# Questions and Answers on a Minibinder for RaiA

The surface at stake is a strand-rich face of the target plus the tail that follows it. It mixes basic side chains, a greasy patch on the strands, and a stretch near the end that is rich in aromatic and other hydrophobic groups. The target is the bacterial ribosome-associated translation inhibitor RaiA, a protein that binds ribosomes and blocks translation. The binder is a 74-residue minibinder made of four helices.

Every structure and every outcome here is computed, not measured: each effect is called from a structure prediction model's own confidence in the interface, with no laboratory test behind it.

Target sequence: MKTDIRGVKKLISPAIREHAKRRIHFALGRFEDRILSLTLRLSDPNGPRGGKDKCCKIEAKLRGPSALFVEETGADLYAAIDLAVERLGHAIRRHVEKRKDVPRRAQPVFGWANLRE

Starting binder sequence: SAEELFESLPRDDQRSAVEYARNLVAFLAGEPEEELEEDAAEFYRLNFSRYLSDDDARELAREMVRYGRRRAAQ

The two are predicted to dock like this:
Amino acid sequence: MKTDIRGVKKLISPAIREHAKRRIHFALGRFEDRILSLTLRLSDPNGPRGGKDKCCKIEAKLRGPSALFVEETGADLYAAIDLAVERLGHAIRRHVEKRKDVPRRAQPVFGWANLRE
Amino acid sequence: SAEELFESLPRDDQRSAVEYARNLVAFLAGEPEEELEEDAAEFYRLNFSRYLSDDDARELAREMVRYGRRRAAQ
């Protein structure tokens, strides 16, 4: 599966890249045939201040087609990555195991005309 | 035109295209529009290549993100 890790370069060390790869493989490897790509966005929005301030956002593009979006924060980037990857794994499992007896969305279909408004 | 490209998709794929753009715009609020366009173009290319060229997917993505951002700002 294709994985792209984005963020300020000082946040994205070789150690962070290796950690993210291992966590993705461990938690998401069983879904590899369903995942088209993953994009991780790492940030530190509060800088040196503000408790749990490291952030990992993940976008998973899935076959189907569909996509899932998760975000987590932690005291450091390793914690934020661990939490986000775990949350994504749970979200993908629910998506894959969803029953087919009810439409995925029971709301009106959003069409081209709605985009023009 | 982007409308013609959208209308060329099967209806389930039209729904998926709209749902993706809406969720992407919400998820990446505050990011440059060009970054959202790249993500959306990849999604449409990966999923709709049987209907759309790479250039068509980019054109559709640009319009979907543009309108999504406009709606979110209201």
């Amino acid at each position: 599966m294709k994985t792209d890790i984005r963020g300020v370069k000082k946040l994205i060390s070789p150690a962070i890249r290796e950690h993210a790869k291992r966590r993705i493989h461990f938690a998401l490897g069983r879904f590899e045939d369903r995942i088209l790509s993953l994009t991780l966005r790492l940030s530190d929005p509060n800088g040196p201040r503000g408790g749990k301030d490291k952030c990992c956002k993940i976008e998973a593009k899935l076959r189907g087609p569909s996509a899932l979006f998760v975000e987590e924060t932690g005291a450091d980037l390793y914690a934020a990555i661990d939490l986000a990857v775990e949350r994504l794994g749970h979200a993908i499992r629910r998506h894959v195991e969803k029953r087919k007896d009810v439409p995925r969305r029971a709301q009106p279909v959003f069409g081209w005309a709605n985009l023009r408004e | 035109s982007a409308e013609e490209l959208f209308e060329s998709l099967p209806r389930d794929d039209q729904r998926s295209a709209v749902e993706y753009a809406r969720n992407l715009v919400a998820f990446l609020a505050g990011e440059p529009e060009e970054e959202l366009e790249e993500d959306a173009a990849e999604f449409y290319r990966l999923n709709f290549s049987r209907y759309l060229s790479d250039d068509d997917a980019r054109e559709l993505a640009r319009e979907m993100v543009r309108y999504g951002r406009r709606r979110a700002a209201q």

In the starting model, the binder's helix 2 lies along the target's strands, with Phe27 against Lys57, Ile58, Phe69 and Val70. Helix 3 sets Glu35, Asp39 and Glu42 among the target's Lys2, Arg6, Arg41 and Lys61, while Phe43, Asn47 and Phe48 meet Pro65. Helices 1 and 4 hold the target's tail around Trp112 and Leu115. This is the first parent sequence; a variant replaces it only when it is predicted to be better.

## R15W+E42Y

Q: Is the R15W+E42Y variant, with substitutions in helices 2 and 3, likely to gain or lose affinity for the target?

A: R15W+E42Y is likely to lose affinity, by a large margin, so the parent sequence stays. Arg15 has no steady target contact, while Trp15 reaches the target's Gln107 and Phe110. Glu42 forms salt bridges with the target's Lys2 and Lys61; Tyr42 only rests against Ser37 and Lys61. Losing a negative charge among lysines may explain the drop, though the two substitutions are not separated.

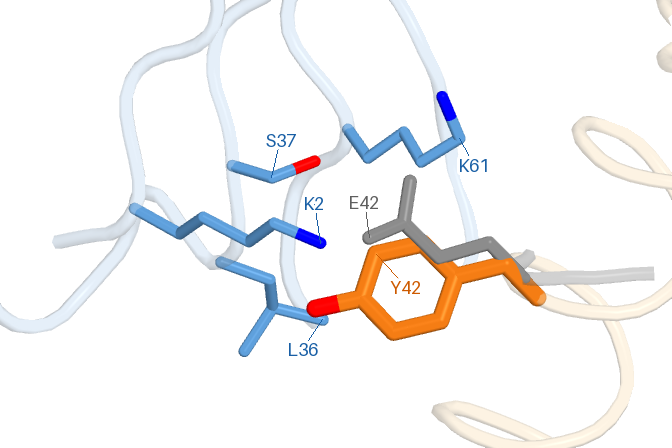
Close-up of E42Y, with the old side chain in gray, the new one in orange and the target's Lys2, Leu36, Ser37 and Lys61 in blue. Only one of the repeated predictions is pictured each time, with dashes for its possible hydrogen bonds; a bond that most other predictions lack is treated as absent in the text.

## D39A+E42F+N47H

Q: Would the D39A+E42F+N47H variant, changed at three points along helix 3, bind the target better or worse than the parent sequence?

A: D39A+E42F+N47H is predicted to bind worse, and the parent sequence stays. Asp39 pairs with the target's Arg6 and Arg41, and Ala39 cannot. Glu42 gives up its salt bridges to Lys2 and Lys61 for Phe42's contact with Ser37 and Lys61. His47 keeps Asn47's contact with Pro65 and adds a side-chain hydrogen bond to the backbone of Leu62. Removing two acids from a basic area is a plausible cause, but the variant cannot apportion blame.

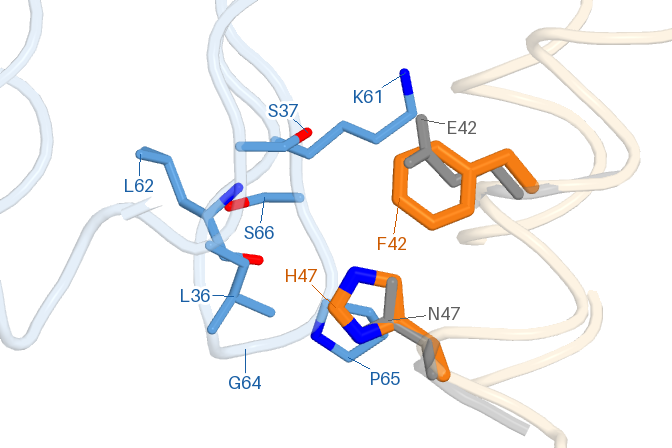
Close-up of N47H and E42F, with the target's Leu36, Ser37, Lys61, Leu62, Gly64, Pro65 and Ser66.

## Y20R+F27L+L28E

Q: Does the Y20R+F27L+L28E variant, with three substitutions in helix 2, improve binding over the parent sequence?

A: No, Y20R+F27L+L28E is predicted to bind far less well, and the parent sequence stays. Before the change, Tyr20 hydrogen-bonds to the target's Glu59 and touches Ala67 and Phe69, Phe27 sits in the greasy strand patch, and Leu28 lies on Arg41. The model does not place the variant reliably, so its new contacts cannot be read. Putting charge into a largely hydrophobic stretch may contribute.

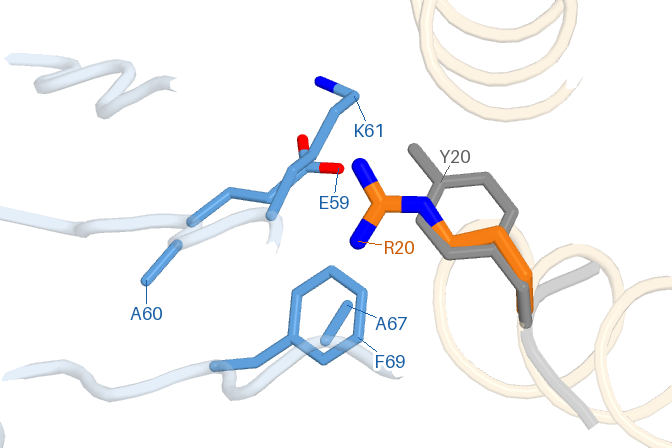
Close-up of Y20R, the variant laid onto the earlier design's pose, with the target's Glu59, Ala60, Lys61, Ala67 and Phe69.

## A2M+R15V

Q: Is the A2M+R15V variant, changed in helices 1 and 2, likely to gain or lose affinity?

A: A2M+R15V is likely to gain affinity, and it becomes the new parent sequence. Met2 stays against the target's Trp112, as Ala2 does, but with a larger hydrophobic side chain. Val15 now touches Gln107, where Arg15 has no steady contact. The binder's Phe6 and Tyr67 also reach Phe110. Added hydrophobic contact near the tail may help; which substitution matters more is unknown.

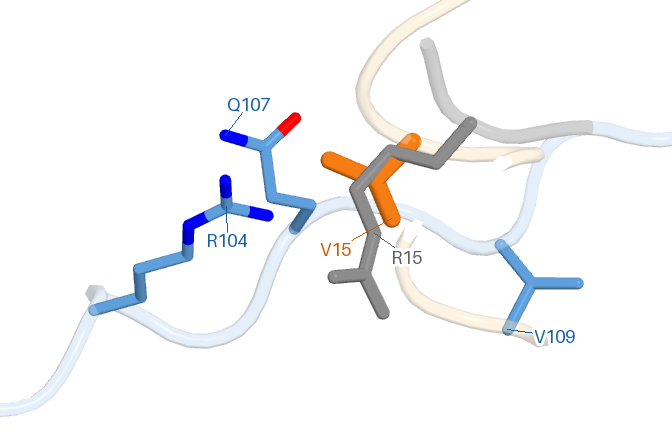
Close-up of R15V, with the target's Arg104, Gln107 and Val109.

## L28I+E35F

Q: Would the L28I+E35F variant, altered in helices 2 and 3, bind better or worse than the parent sequence?

A: L28I+E35F is predicted to bind far worse, and the parent sequence stays. Ile28 keeps Leu28's contact with the target's Arg41. Glu35 forms salt bridges with Arg6 and Arg41, whereas Phe35 has no steady target contact. The lost charge pairing is the likelier reason, although the binder's Phe6 also leaves Phe110 and the substitutions were made together.

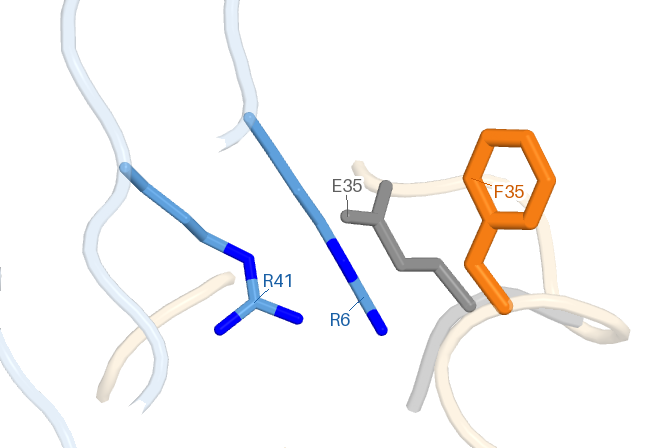
Close-up of E35F, with the target's Arg6 and Arg41.

## N23R

Q: Does the N23R variant, a single substitution in helix 2, improve binding over the parent sequence?

A: No, N23R is predicted to be on a par, and the parent sequence stays. Asn23 lies against the target's Phe69. Arg23 keeps that contact and adds a side-chain hydrogen bond to the backbone of Ala67. The extra bond seems to bring no net benefit, and the contacts do not show why.

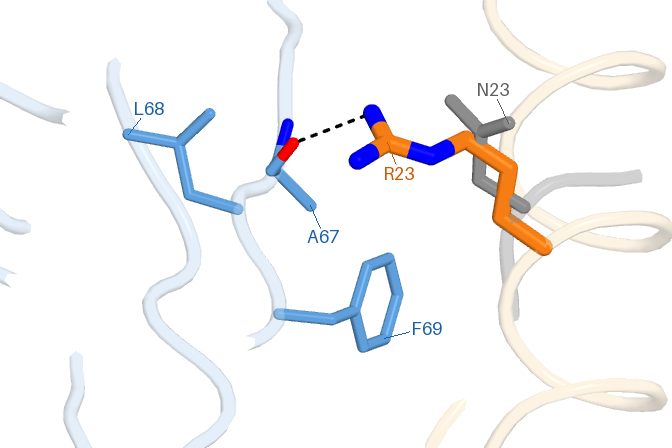
Close-up of N23R, with the target's Ala67, Leu68 and Phe69.

## N47S

Q: Is the N47S variant, a single substitution in helix 3, likely to gain or lose affinity?

A: N47S is likely to gain affinity, and it becomes the new parent sequence, joining Met2 and Val15. Asn47 and Ser47 both touch the target's Pro65. The only other shift is the binder's Arg45 coming near Lys2, a like charge that should not help. Serine is smaller, which may suit this spot, but the contacts themselves do not explain the gain.

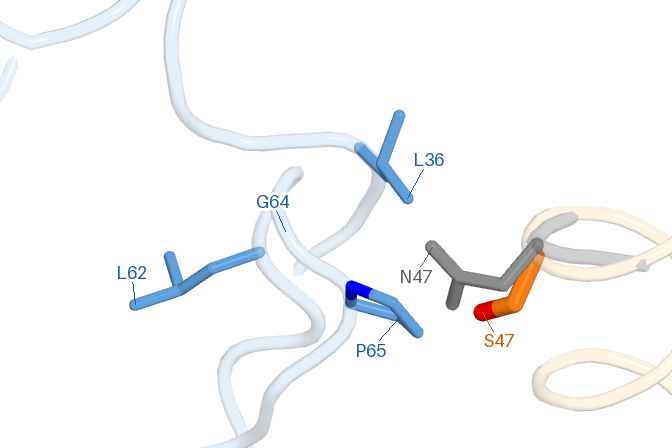
Close-up of N47S, with the target's Leu36, Leu62, Gly64 and Pro65.

## S49A

Q: Would the S49A variant, changed in a loop after helix 3, bind better or worse than the parent sequence?

A: S49A is predicted to bind about the same, and the parent sequence stays. Neither Ser49 nor Ala49 has a steady target contact, which fits the flat result. The binder's Arg70 comes to rest against the target's Arg116, with no visible effect on the prediction.

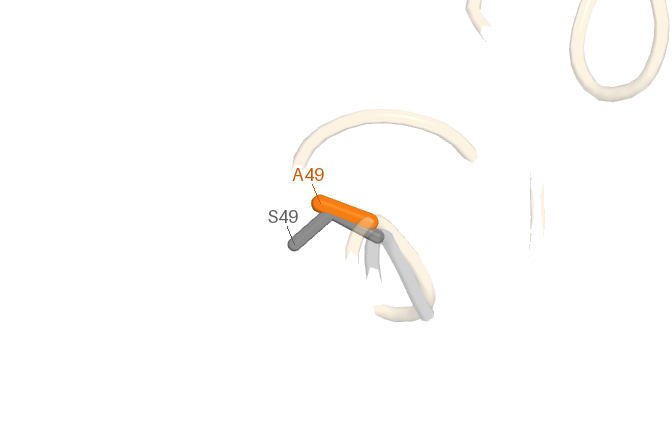
Close-up of S49A, with no target residue close enough to be drawn.

## F27I+L28M

Q: Does the F27I+L28M variant, with neighboring substitutions in helix 2, improve binding over the parent sequence?

A: No, F27I+L28M is predicted to bind far less well, and the parent sequence stays. Phe27 touches the target's Lys57, Ile58, Phe69 and Val70; Ile27 keeps only Phe69, along with the hydrogen bond from its own backbone to Lys57. Met28 holds Arg41 and adds Lys57. The loss of aromatic bulk at position 27 is a likely cause, though this pair does not isolate it.

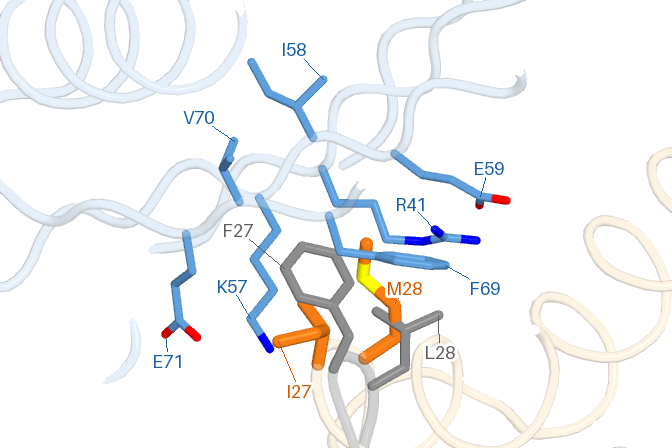
Close-up of F27I and L28M, with the target's Arg41, Lys57, Ile58, Glu59, Phe69, Val70 and Glu71.

## F6Y

Q: Is the F6Y variant, a single substitution in helix 1, likely to gain or lose affinity?

A: F6Y is likely to do neither; affinity probably holds, and the parent sequence stays. Phe6 lies against the target's Phe110 and Trp112. Tyr6 keeps Trp112, adds Leu115, and replaces the contact with Phe110's side chain by a side-chain hydrogen bond to its backbone. Tyrosine is still aromatic, so gains and losses may roughly cancel.

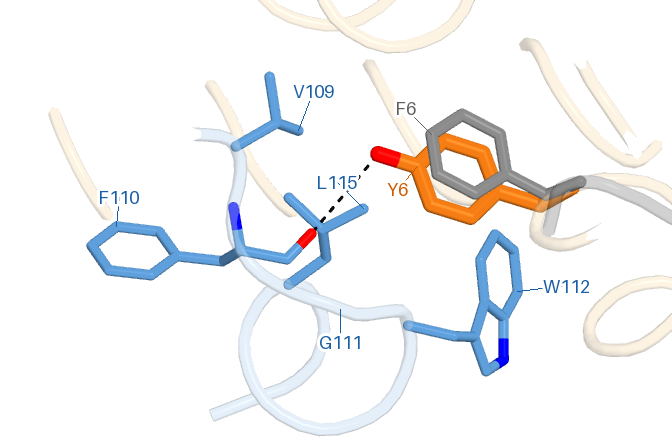
Close-up of F6Y, with the target's Val109, Phe110, Gly111, Trp112 and Leu115.

## E3P+Y20W

Q: Would the E3P+Y20W variant, changed in helices 1 and 2, bind better or worse than the parent sequence?

A: E3P+Y20W is predicted to bind far worse, and the parent sequence stays. Pro3 still touches the target's Trp112, as Glu3 does. Trp20 keeps Tyr20's contacts with Ala67 and Phe69 but loses the hydrogen bond to Glu59. That lost polar contact may matter, yet the proline could be to blame as well.

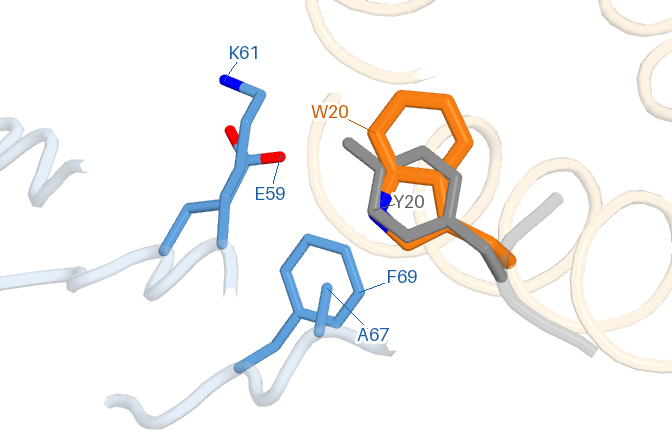
Close-up of Y20W, with the target's Glu59, Lys61, Ala67 and Phe69.

## F48V

Q: Does the F48V variant, a single substitution in helix 3, improve binding over the parent sequence?

A: No, F48V is predicted to bind far less well, and the parent sequence stays. Phe48 lies against the target's Pro65, while the smaller Val48 has no steady target contact. The lost hydrophobic contact probably contributes. The binder's Phe6 also parts from Phe110, even as Glu7 gains contact with Trp112.

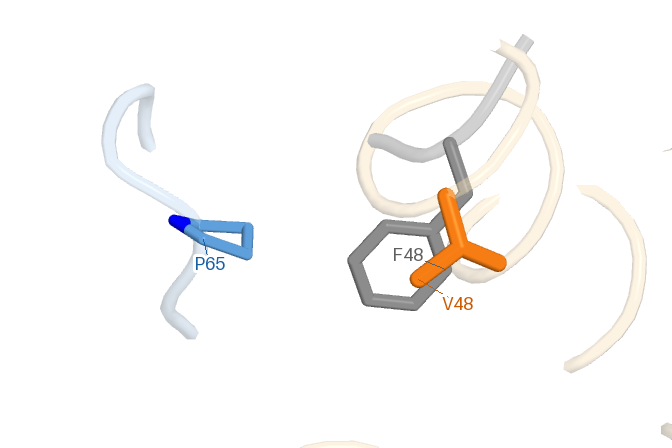
Close-up of F48V, with the target's Pro65.

## L24F

Q: Is the L24F variant, a single substitution in helix 2, likely to gain or lose affinity?

A: L24F is likely to lose affinity, and the parent sequence stays. Leu24 touches the target's Phe69; Phe24 keeps that contact and adds Glu59. The contacts therefore do not explain the loss. Phenylalanine's greater bulk may fit less well here, but that is only a guess.

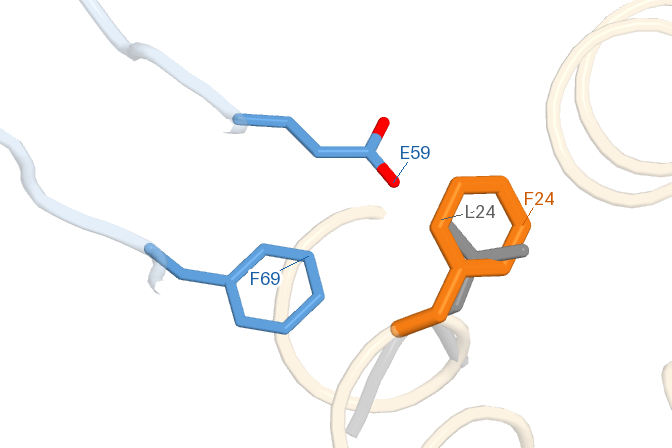
Close-up of L24F, with the target's Glu59 and Phe69.

## M2A+S16A

Q: Would the M2A+S16A variant, changed in helices 1 and 2, bind better or worse than the parent sequence?

A: M2A+S16A is predicted to bind about the same, and the parent sequence stays. Ala2 still touches the target's Trp112, as Met2 does, and both Ser16 and Ala16 make only marginal contact with Pro65. Near-identical contacts fit the flat outcome, though two small opposing effects could also hide in it.

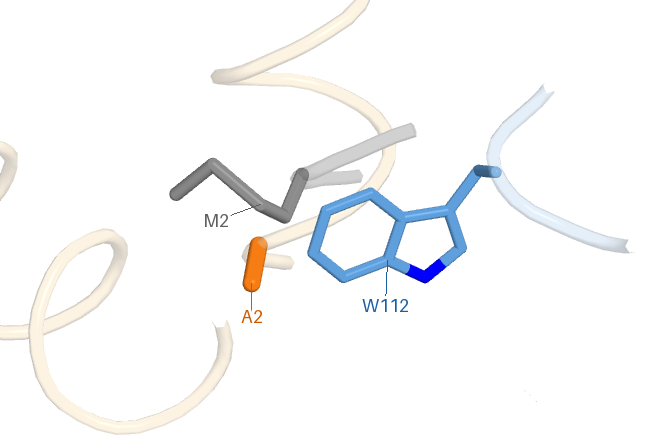
Close-up of M2A, with the target's Trp112.

## F27Y+E35D+E63D

Q: Does the F27Y+E35D+E63D variant, with substitutions in helices 2, 3 and 4, improve binding over the parent sequence?

A: No, F27Y+E35D+E63D is predicted to bind far less well, and the parent sequence stays. Tyr27 gains side-chain hydrogen bonds to the backbone of the target's Lys57 and Ile58 but loses contact with the side chains of Ile58 and Val70. Asp35, shorter than Glu35, drops the salt bridges to Arg6 and Arg41. Asp63 has a weaker hold on Trp112 than Glu63. Any of these may contribute.

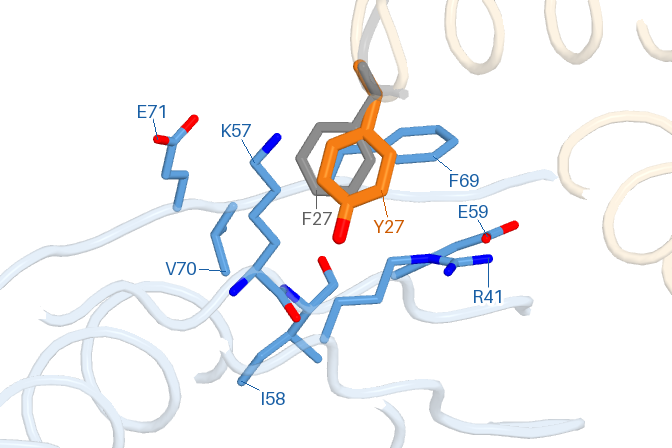
Close-up of F27Y, with the target's Arg41, Lys57, Ile58, Glu59, Phe69, Val70 and Glu71.

## M2A+S47T

Q: Is the M2A+S47T variant, changed in helices 1 and 3, likely to gain or lose affinity?

A: M2A+S47T is likely to lose affinity, and the parent sequence stays. Ala2 still meets the target's Trp112, and Thr47 still meets Pro65. The losses lie elsewhere: the binder's Phe6 leaves Phe110, Phe48 leaves Pro65 and Leu60 leaves Trp112. Since M2A is also part of a variant with level affinity, the bulkier Thr47 is the likelier suspect, without proof.

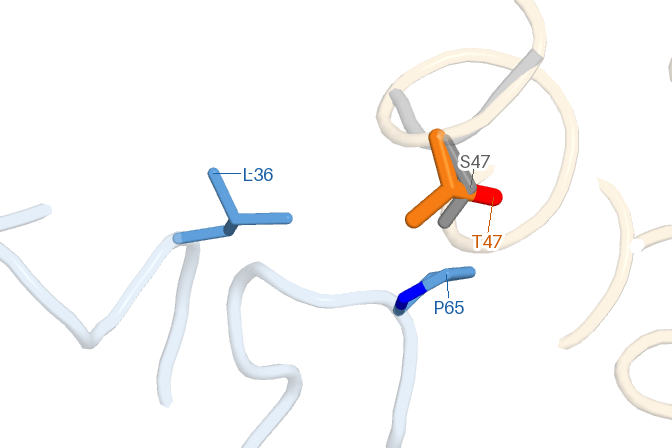
Close-up of S47T, with the target's Leu36 and Pro65.

## F27L

Q: Would the F27L variant, a single substitution in helix 2, bind better or worse than the parent sequence?

A: F27L is predicted to bind far worse, and the parent sequence stays. Leu27 keeps the hydrogen bond from its backbone to the target's Lys57, and it touches Lys57, Phe69 and Glu71. It loses Ile58 and Val70, as Ile27 and Tyr27 do. Here the substitution stands alone, so the loss belongs to position 27, probably through poorer filling of the greasy patch.

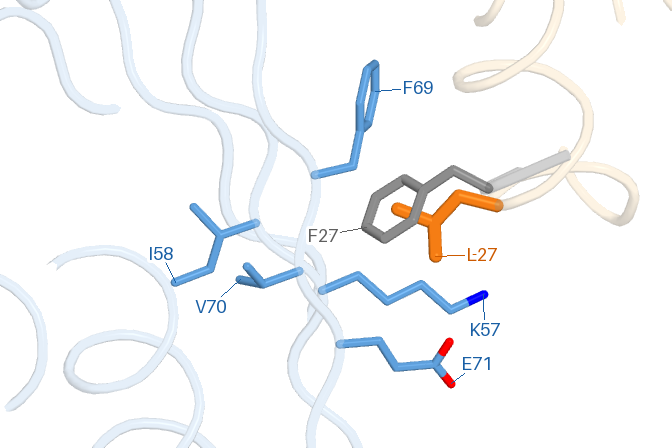
Close-up of F27L, with the target's Lys57, Ile58, Phe69, Val70 and Glu71.

## E4A+S16A+Y20H

Q: Does the E4A+S16A+Y20H variant, changed in helices 1 and 2, improve binding over the parent sequence?

A: Yes, E4A+S16A+Y20H is predicted to bind better, and it becomes the new parent sequence. Position 4 has no steady target contact before or after. Ala16 settles more firmly against the target's Pro65 than Ser16. His20 keeps Tyr20's hydrogen bond to Glu59 but gives up Ala67 and Phe69. Asp39 trades its salt bridge with Arg6 for one with Lys61. Keeping the polar link to Glu59 may help, but no single substitution can take the credit.

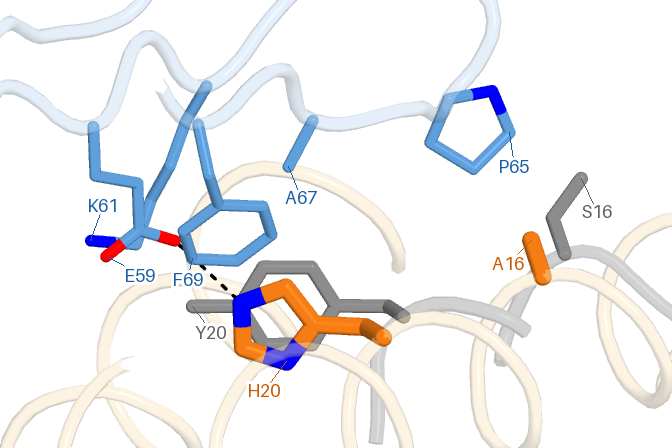
Close-up of Y20H and S16A, with the target's Glu59, Lys61, Pro65, Ala67 and Phe69.

## F6N+L24D+F27L

Q: Is the F6N+L24D+F27L variant, changed in helices 1 and 2, likely to gain or lose affinity?

A: F6N+L24D+F27L is likely to lose affinity, by a large margin, and the parent sequence stays. Phe6 touches the target's Phe110 and Trp112, Leu24 touches Phe69, and Phe27 fills the strand patch. The model gives no dependable placement for the replacements. F27L alone is already predicted to be very harmful; the polar Asn6 and charged Asp24 may add to that.

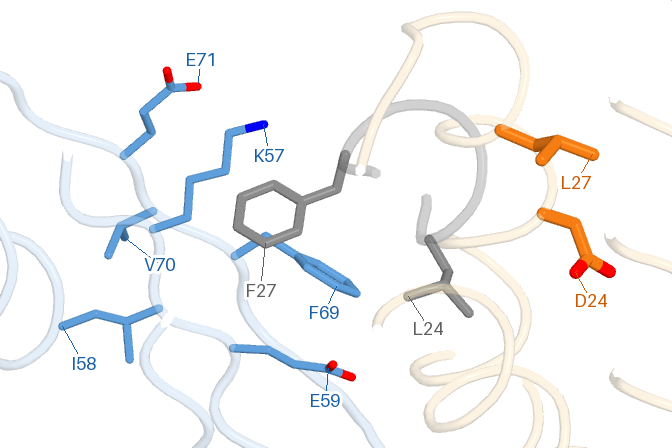
Close-up of F27L and L24D, the variant laid onto the earlier design's pose, with the target's Lys57, Ile58, Glu59, Phe69, Val70 and Glu71.

## The best design overall

The best design is the last parent sequence, carrying A2M, E4A, R15V, S16A, Y20H and N47S. It is predicted to bind far better than the starting design.

Final binder sequence: SMEALFESLPRDDQVAAVEHARNLVAFLAGEPEEELEEDAAEFYRLSFSRYLSDDDARELAREMVRYGRRRAAQ

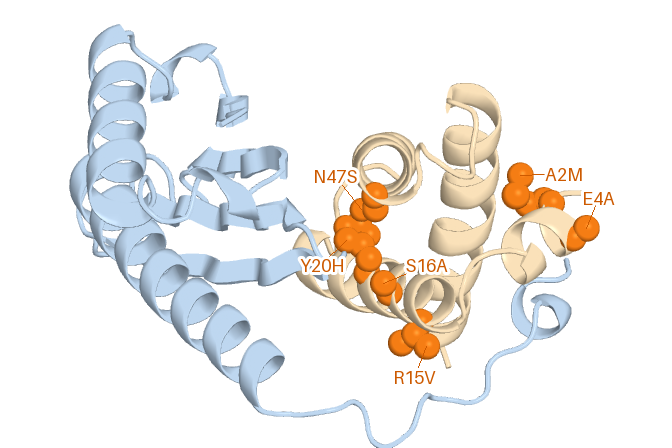
The whole final complex, with the target in pale blue, the binder in pale orange and the side chains that differ from the start as orange spheres.

## What this target wants from a binder

Q: Which positions carry the interface, and what does each need?

A: The predictions favor phenylalanine at position 27, against the target's Ile58, Phe69 and Val70. Leucine alone is much worse there, and isoleucine and tyrosine fail in combinations. They also favor Phe48 against Pro65, where valine alone is much worse. Leu24 is preferred to phenylalanine, and small Ser47 to asparagine. Near the tail, an aromatic at position 6 suits Phe110 and Trp112, with phenylalanine and tyrosine about equal.

Acidic side chains at positions 35, 39 and 42 match the target's Lys2, Arg6, Arg41 and Lys61. Variants that remove them are all predicted to be worse, but always with other substitutions present. His20, Ala16 and Val15 belong to favored combinations, so their separate value is unknown.

Q: What is best avoided?

A: The predictions advise against replacing Phe27 or Phe48, and against trading the helix 3 acids for neutral side chains. They also caution against counting contacts: Phe24 and Arg23 each gain one without a predicted benefit. Positions 23 and 49 tolerate the single substitutions tried, which makes them gentler places to explore.